The target was an Lrp/AsnC family transcriptional regulator from Burkholderiales, or possibly one domain of it.

Target sequence: MSDGRLTIAELAEKVSLSQSPCWRRVQLLEQAGFIQGYHARLNRKLLGLGVHGFVSLRMKGHSLPTAAAFERAVIAMTRAVSCQNFSGGYDYQIELVAADHESFARLVREIRAFPGVADVYTSFTLQKVKVGGAFPVG

Starting nanobody, numbered sequentially along the chain: QVQLVESGGGLVRTGGSLRLSCAASGSISKYYPFKWYRQAPGLQREWIATIIKNGPPVYASSVEGRFTGSRENEETVYLYLNNLEPEDTAVYYCEVSDRRYFEEYWGQGTQVTVSS

Predicted complex (target, then binder):
Amino acid sequence: MSDGRLTIAELAEKVSLSQSPCWRRVQLLEQAGFIQGYHARLNRKLLGLGVHGFVSLRMKGHSLPTAAAFERAVIAMTRAVSCQNFSGGYDYQIELVAADHESFARLVREIRAFPGVADVYTSFTLQKVKVGGAFPVG
Amino acid sequence: QVQLVESGGGLVRTGGSLRLSCAASGSISKYYPFKWYRQAPGLQREWIATIIKNGPPVYASSVEGRFTGSRENEETVYLYLNNLEPEDTAVYYCEVSDRRYFEEYWGQGTQVTVSS
């Protein structure tokens, strides 16, 4: 199984936690379905993907076939980590990773050629300030 | 490792047709999809088609309606070039990405030359 599948018991042993009420509460949350799983976070730089950024774009029109073709192209783009459709000032935002600036620029040019793409704006990640924040619990 | 070999290029008159092929060797089950690009002299490499395993291919607007991509099997894809024009003269490349290693594999390209 993946490293993200450590059991609660295995985790407690690794961090030297006692079997406390906190430990029991985690088990109760898991049994109730509030905790749905565990995931490992990969080091992007060690994977050779040192450039991270976003492409925000607008579509030329409202054609459903064109939007479907655009979305298929994005889904097929292995360096596209995520793509979301927005109701705001942009129609889509695509999260990209690449080995270097030249590779990133090539991905942006590819996106510009996708069906229906009009305006494109790119932003690079300067610093990750907060990632994967926990839900508040009382 | 993956090696890609393009073939089927050549000299053709305006209005003519060609079939390009891209054959992959190595462990291909890890790669999806195949993409076609071209590079004309003095220009940057241009994406022109994506051959998707489960769904219709996607084309750049510059070639839609004239070029048709297809997949023969897990290791081989084609690009049918129809109604060729001198502006289609370029080296045509195929590409796949290896999801395991985040690597892009490119072929060496096949030259297409369209004369008037």

No experimental measurements were used; all structures and binding effects were computational predictions.

With Thr50→Ala in the nanobody's CDR2, predicted binding came out about equal to that of the parent, the best design so far. Both side chains only grazed target Ala76, suggesting that the threonine contributed little. Binder Ser61 gained a backbone hydrogen bond with target Ala113, but the mutation was not kept.

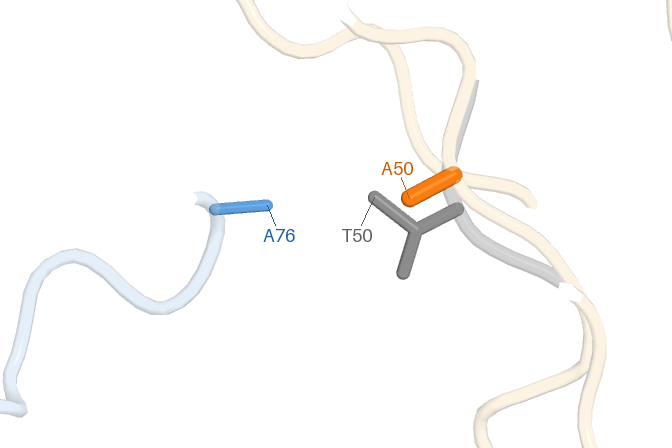
Thr50→Ala beside target Ala76, with the old side chain in gray, the new one in orange and target residues in blue. Only one of the repeated predictions is pictured each time, with dashes for its possible hydrogen bonds; only those that persist from model to model count as bonds in the text.

Here Pro33→Phe in CDR1 and Pro56→Tyr in CDR2 sharply lowered predicted binding. The prolines had rested against Ala76 and Arg72, respectively, on one target helix, and the mutant could not be placed reliably on the target. Aromatic bulk or the loss of proline's rigidity may have been responsible. Both were discarded.

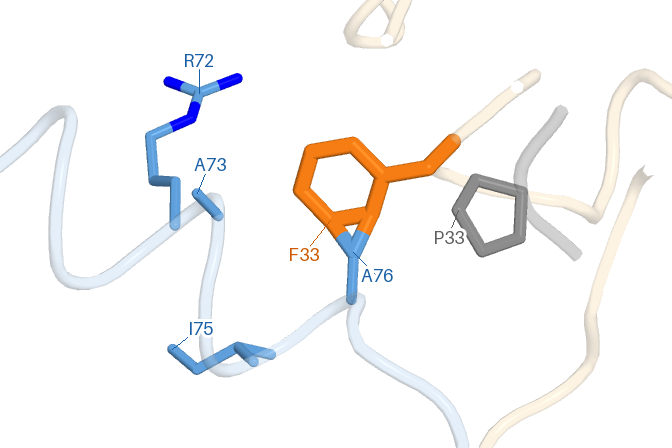
Pro33→Phe with target Arg72, Ala73, Ile75 and Ala76.

The next mutant combined Thr50→Ser and Pro57→Ile in CDR2. Relative to the parent, its predicted affinity was greatly reduced, and it was set aside. The original residues had only brushed target Ala76 and Arg72, so their contacts did not explain why no dependable pose emerged. Since alanine had been tolerated at 50, a structural role for Pro57 seemed plausible.

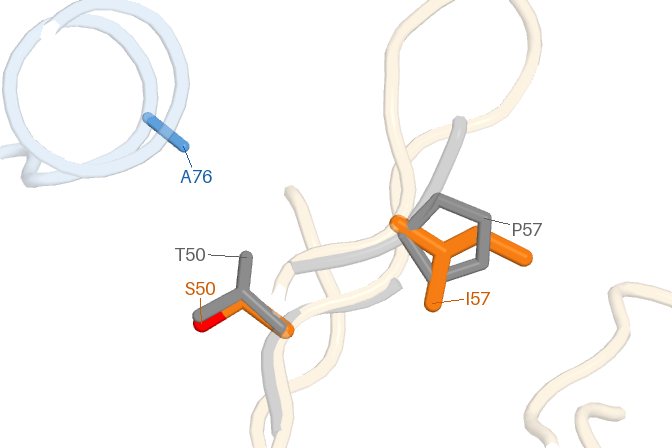
Thr50→Ser and Pro57→Ile laid onto the parent's pose, near target Ala76.

Swapped into the parent's CDR3, Tyr101→Arg and Glu104→Asp boosted predicted binding. Tyr101 had made no steady contact, whereas Arg101 hydrogen-bonded through its backbone to Arg79 in a target loop. Glu104 had formed a salt bridge with target Arg106; the shorter Asp104 paired with both Arg106 and Arg79.

Binder Asp98 also gained a backbone hydrogen bond to Arg79, while binder Phe102 traded its own for packing against that residue, and binder Ser97 lost a hydrogen bond to target Thr78. This regrouping around Arg79 probably underlay the gain, though neither mutation could be credited alone. Both were carried forward.

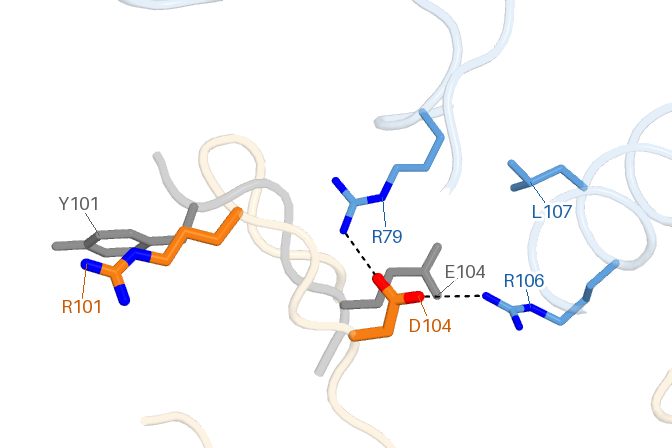
Tyr101→Arg and Glu104→Asp with target Arg79, Arg106 and Leu107.

With Phe34→Met in CDR1 and Gly55→Glu in CDR2, predicted binding came out stronger than for the parent. Neither residue at 34 contacted the target steadily, nor had Gly55. Glu55 lightly touched target Arg72, and binder Pro57 gained a backbone hydrogen bond to it. A negative charge near arginine may have helped, although an indirect effect of Met34 was also possible. This mutant became the parent.

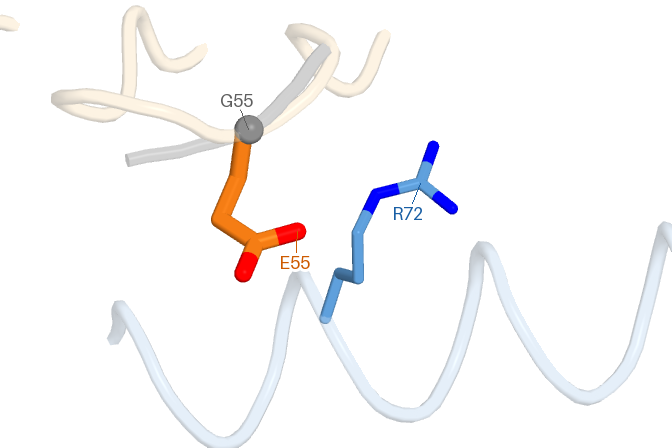
Gly55→Glu beside target Arg72.

Here Glu55→Gln and Pro56→Tyr in CDR2 lowered predicted binding and were not kept. Gln55 still grazed target Arg72 but carried no charge. Tyr56 preserved proline's backbone hydrogen bond to Arg72 but not its packing, and binder Pro57 lost its bond to the same arginine. Either mutation could have loosened the loop's hold.

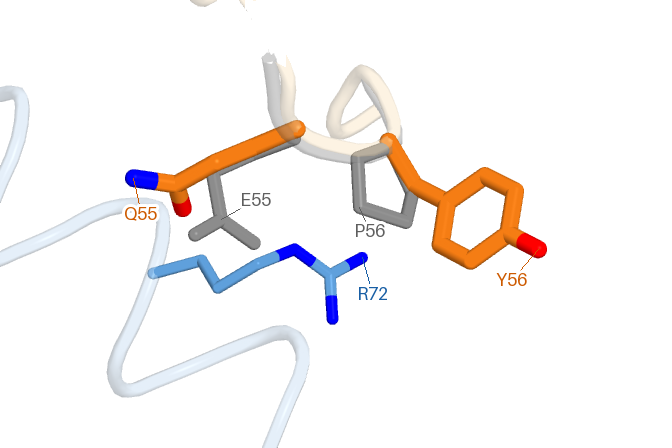
Glu55→Gln and Pro56→Tyr around target Arg72.

The next mutation was Tyr32→Gly in CDR1. Relative to the parent, predicted affinity was raised. The tyrosine had no steady partner and the glycine only skimmed target Thr78, so contacts offered little explanation. Removing the ring or freeing the backbone may have let the loop settle more comfortably. Gly32 was carried forward.

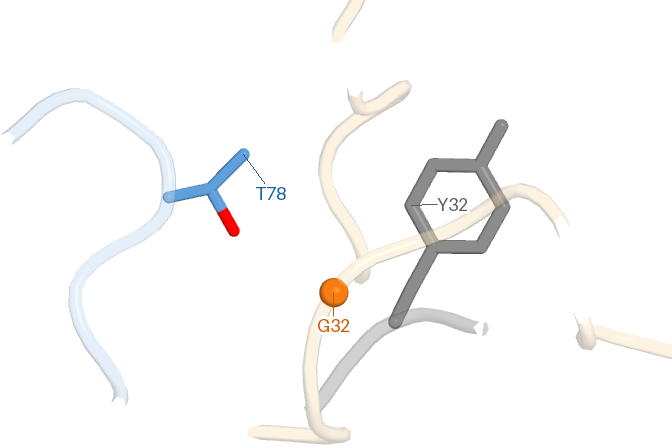
Tyr32→Gly near target Thr78.

Swapped into the parent's CDR2, Ile52→Leu left predicted binding essentially unaltered. Isoleucine had packed against target Arg72 and Ala76, while leucine retained only the Arg72 contact. The site apparently accepted either aliphatic shape, and Ile52 stayed.

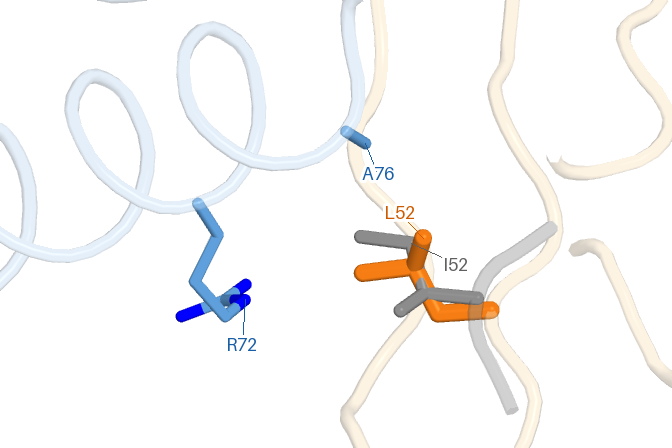
Ile52→Leu with target Arg72 and Ala76.

With Ser97→Gln and Phe102→Tyr in CDR3, predicted binding came out about level with the parent's. Gln97 kept serine's contact with target Thr78 and also reached Arg79. Tyr102, like phenylalanine, lay against target Leu49, Arg79, Val97, Ala98 and Ala99. Either ring seemed to suit this largely nonpolar patch, and neither mutation was adopted.

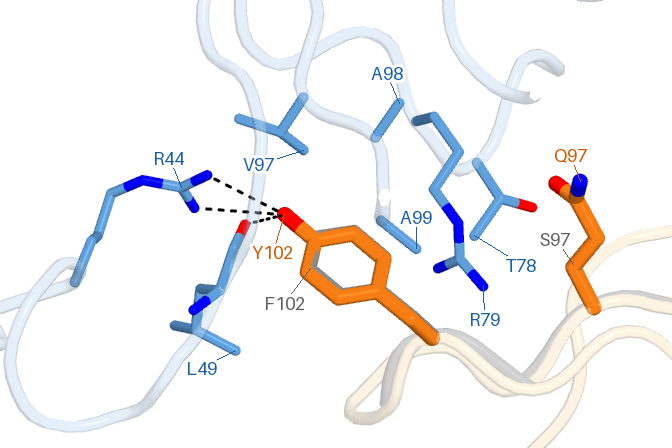
Ser97→Gln and Phe102→Tyr with target Arg44, Leu49, Thr78, Arg79, Val97, Ala98 and Ala99.

Here Lys53→Arg in CDR2 and Asp104→Glu in CDR3 kept predicted binding steady. Neither basic residue at 53 engaged the target consistently. Asp104 had been paired with target Arg79 in this parent, and Glu104 paired with target Arg106 instead. One salt bridge apparently substituted for the other, and the parent was retained.

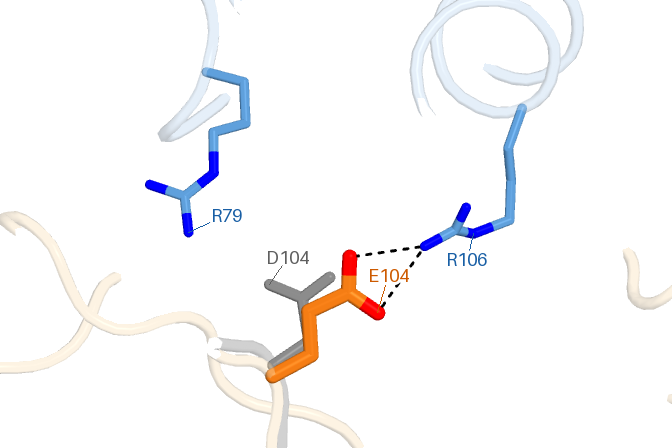
Asp104→Glu with target Arg79 and Arg106.

The next mutation was Val58→Trp in CDR2. Relative to the parent, predicted affinity fell steeply. Tryptophan touched the same target residues as valine, namely Ala69, Arg72 and Ala73. However, binder Ile52 and Pro56 lost their packing on Arg72, and Pro56 also lost its hydrogen bond. The large ring probably pushed the loop off the helix, and new contacts from binder Tyr37 and Trp106 to target Arg106 did not compensate. Val58 stayed.

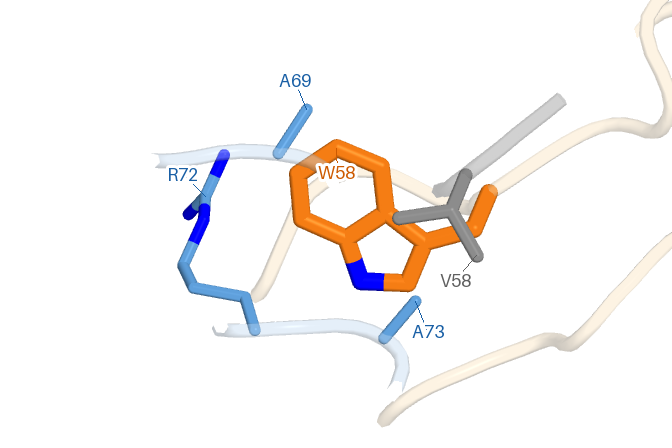
Val58→Trp against target Ala69, Arg72 and Ala73.

Swapped into the parent, Gly32→Arg in CDR1 and Ser97→Arg in CDR3 severely impaired predicted binding. Both original residues had lain by target Thr78, and the mutant yielded no trustworthy pose. Two long, positive side chains may have crowded this loop or repelled the neighboring target Arg79. Their effects could not be separated, and both were dropped.

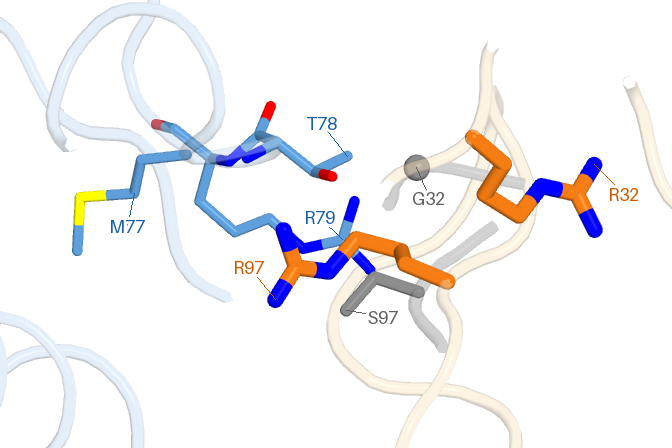
Gly32→Arg and Ser97→Arg laid onto the parent's pose, with target Met77, Thr78 and Arg79.

With Pro56→Val in CDR2, predicted binding came out about equal to the parent's. Valine kept the backbone hydrogen bond to target Arg72 but not proline's packing. Binder Glu55 also lost contact with Arg72, as did binder Phe102 with target Leu49. The proline ring thus appeared dispensable, at least with a compact replacement, though the parent was left unchanged.

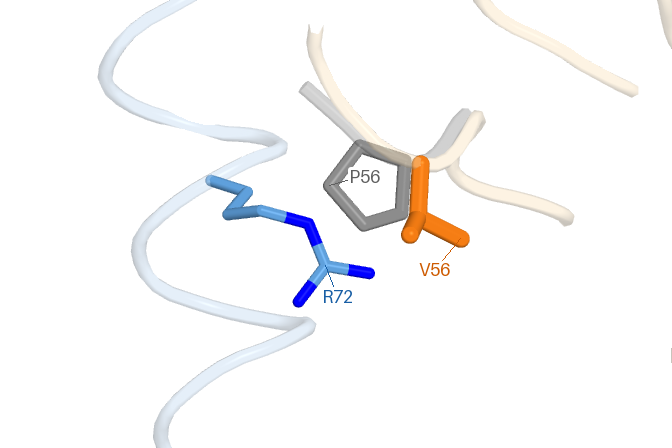
Pro56→Val beside target Arg72.

Here Ser97→Leu and Glu103→Asp in CDR3 greatly lowered predicted binding. Locally little changed: Leu97 still packed on target Thr78, and Asp103 still grazed target Arg79. Yet binder Asp98 and Arg101 lost their backbone hydrogen bonds to Arg79, with only Phe102 gaining one, and binder Ser61 lost its bond with target Ala113. The loop had probably shifted. Size at 97 was an insufficient explanation, since glutamine had been accommodated. Neither mutation was kept.

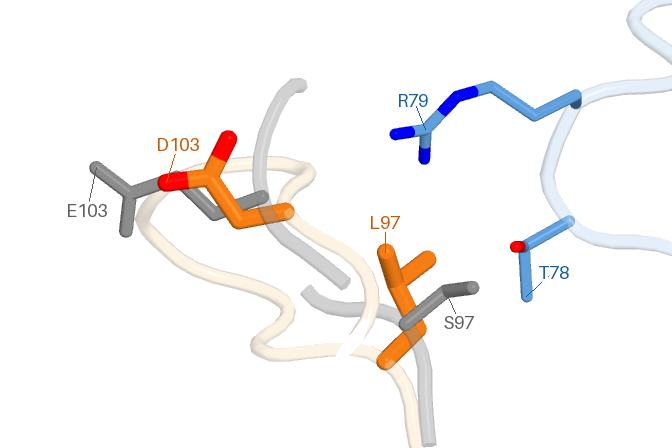
Ser97→Leu and Glu103→Asp with target Thr78 and Arg79.

The next mutant paired Thr50→Ala with Val58→Tyr in CDR2. Relative to the parent, its predicted affinity was much reduced. Ala50 lost threonine's faint contact with target Ala76, and Tyr58 touched target Arg72 and Ala73 but no longer Ala69. As with Trp58, binder Ile52 and Pro56 lost their hold on Arg72. Because Ala50 alone had been neutral in an earlier parent, the aromatic ring was the likelier cause. The mutant was discarded.

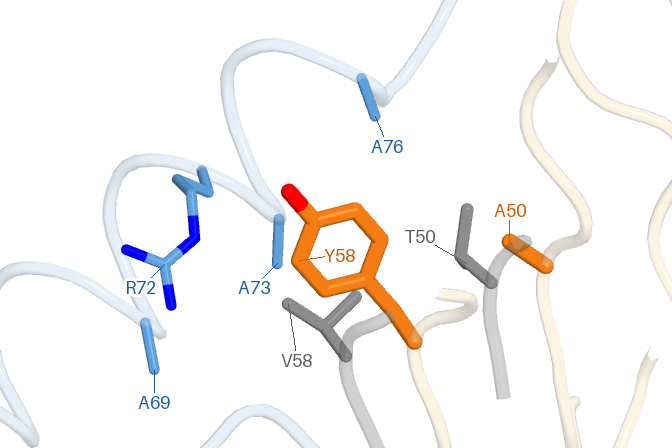
Thr50→Ala and Val58→Tyr with target Ala69, Arg72, Ala73 and Ala76.

Swapped into the parent's CDR3, Asp104→Asn drastically impaired predicted binding. Aspartate had formed a salt bridge with target Arg79, and the asparagine mutant had no reliable pose. Asparagine is nearly the same size but neutral, whereas the longer glutamate had been tolerated, so negative charge appeared to matter more than length. Asp104 stayed.

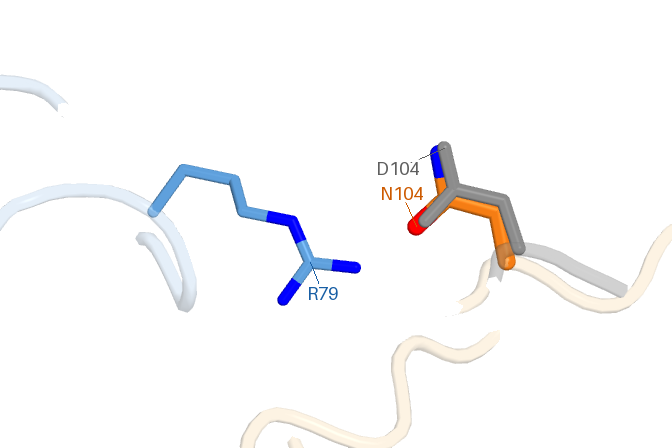
Asp104→Asn laid onto the parent's pose, beside target Arg79.

With Tyr59→Leu in CDR2, predicted binding came out much the same as for the parent. Tyrosine had skimmed target Ala113 and Pro115, and leucine skimmed only Pro115, while binder Ser61 gained a hydrogen bond to the backbone of target Phe114. This peripheral position seemed to contribute little, and Tyr59 was retained.

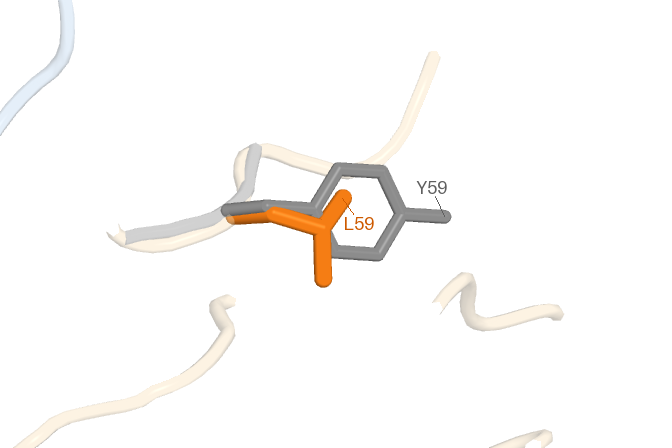
Tyr59→Leu, with no target residue near enough to be drawn.

The best design overall carried Tyr32→Gly, Phe34→Met, Gly55→Glu, Tyr101→Arg and Glu104→Asp. It was predicted to bind far better than the starting nanobody, with a confidently modelled interface.

Final sequence: QVQLVESGGGLVRTGGSLRLSCAASGSISKYGPMKWYRQAPGLQREWIATIIKNEPPVYASSVEGRFTGSRENEETVYLYLNNLEPEDTAVYYCEVSDRRRFEDYWGQGTQVTVSS

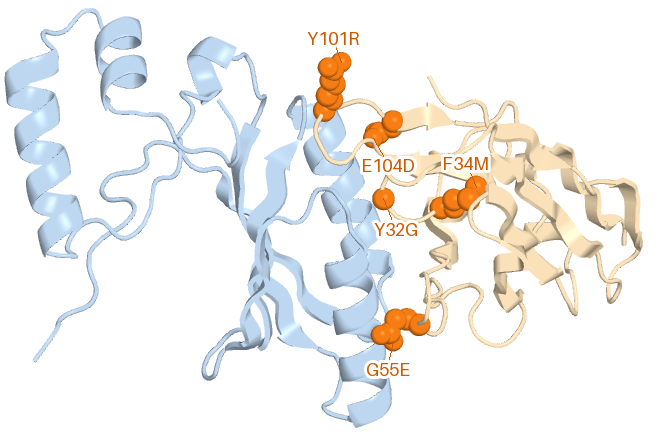
The final complex, with the target in pale blue, the binder in pale orange and side chains that differ from the start as orange spheres.

The predictions favored a binder organized around two target arginines. At Arg72 and the alanines of its helix, they favored compact nonpolar side chains: Pro33, isoleucine or leucine at 52, proline or valine at 56, and Val58. Glu55 lay alongside, and the backbones of residues 56 and 57 supplied hydrogen bonds. At Arg79, they favored backbone hydrogen bonds from binder residues 98 and 101, an acidic residue at 104 to pair with it or with target Arg106, and phenylalanine or tyrosine at 102 to cover the adjoining nonpolar patch. Near target Thr78, glycine was preferred to tyrosine at binder position 32, and serine or glutamine was accepted at 97.

A further set of contacts was never tested by mutation. Binder Lys35 formed a salt bridge and Tyr37 a hydrogen bond with target Glu110, binder Gln44 bonded to target Arg109, and binder Trp47 packed against target Glu110, Ala113 and Phe114.

The clearest changes to avoid, according to the predictions, were an aromatic ring at binder position 58 and loss of the negative charge at 104. Replacing Pro33 or Pro57, placing arginines beside target Thr78, and combining Leu97 with Asp103 were also disfavored, though that evidence came only from double mutants.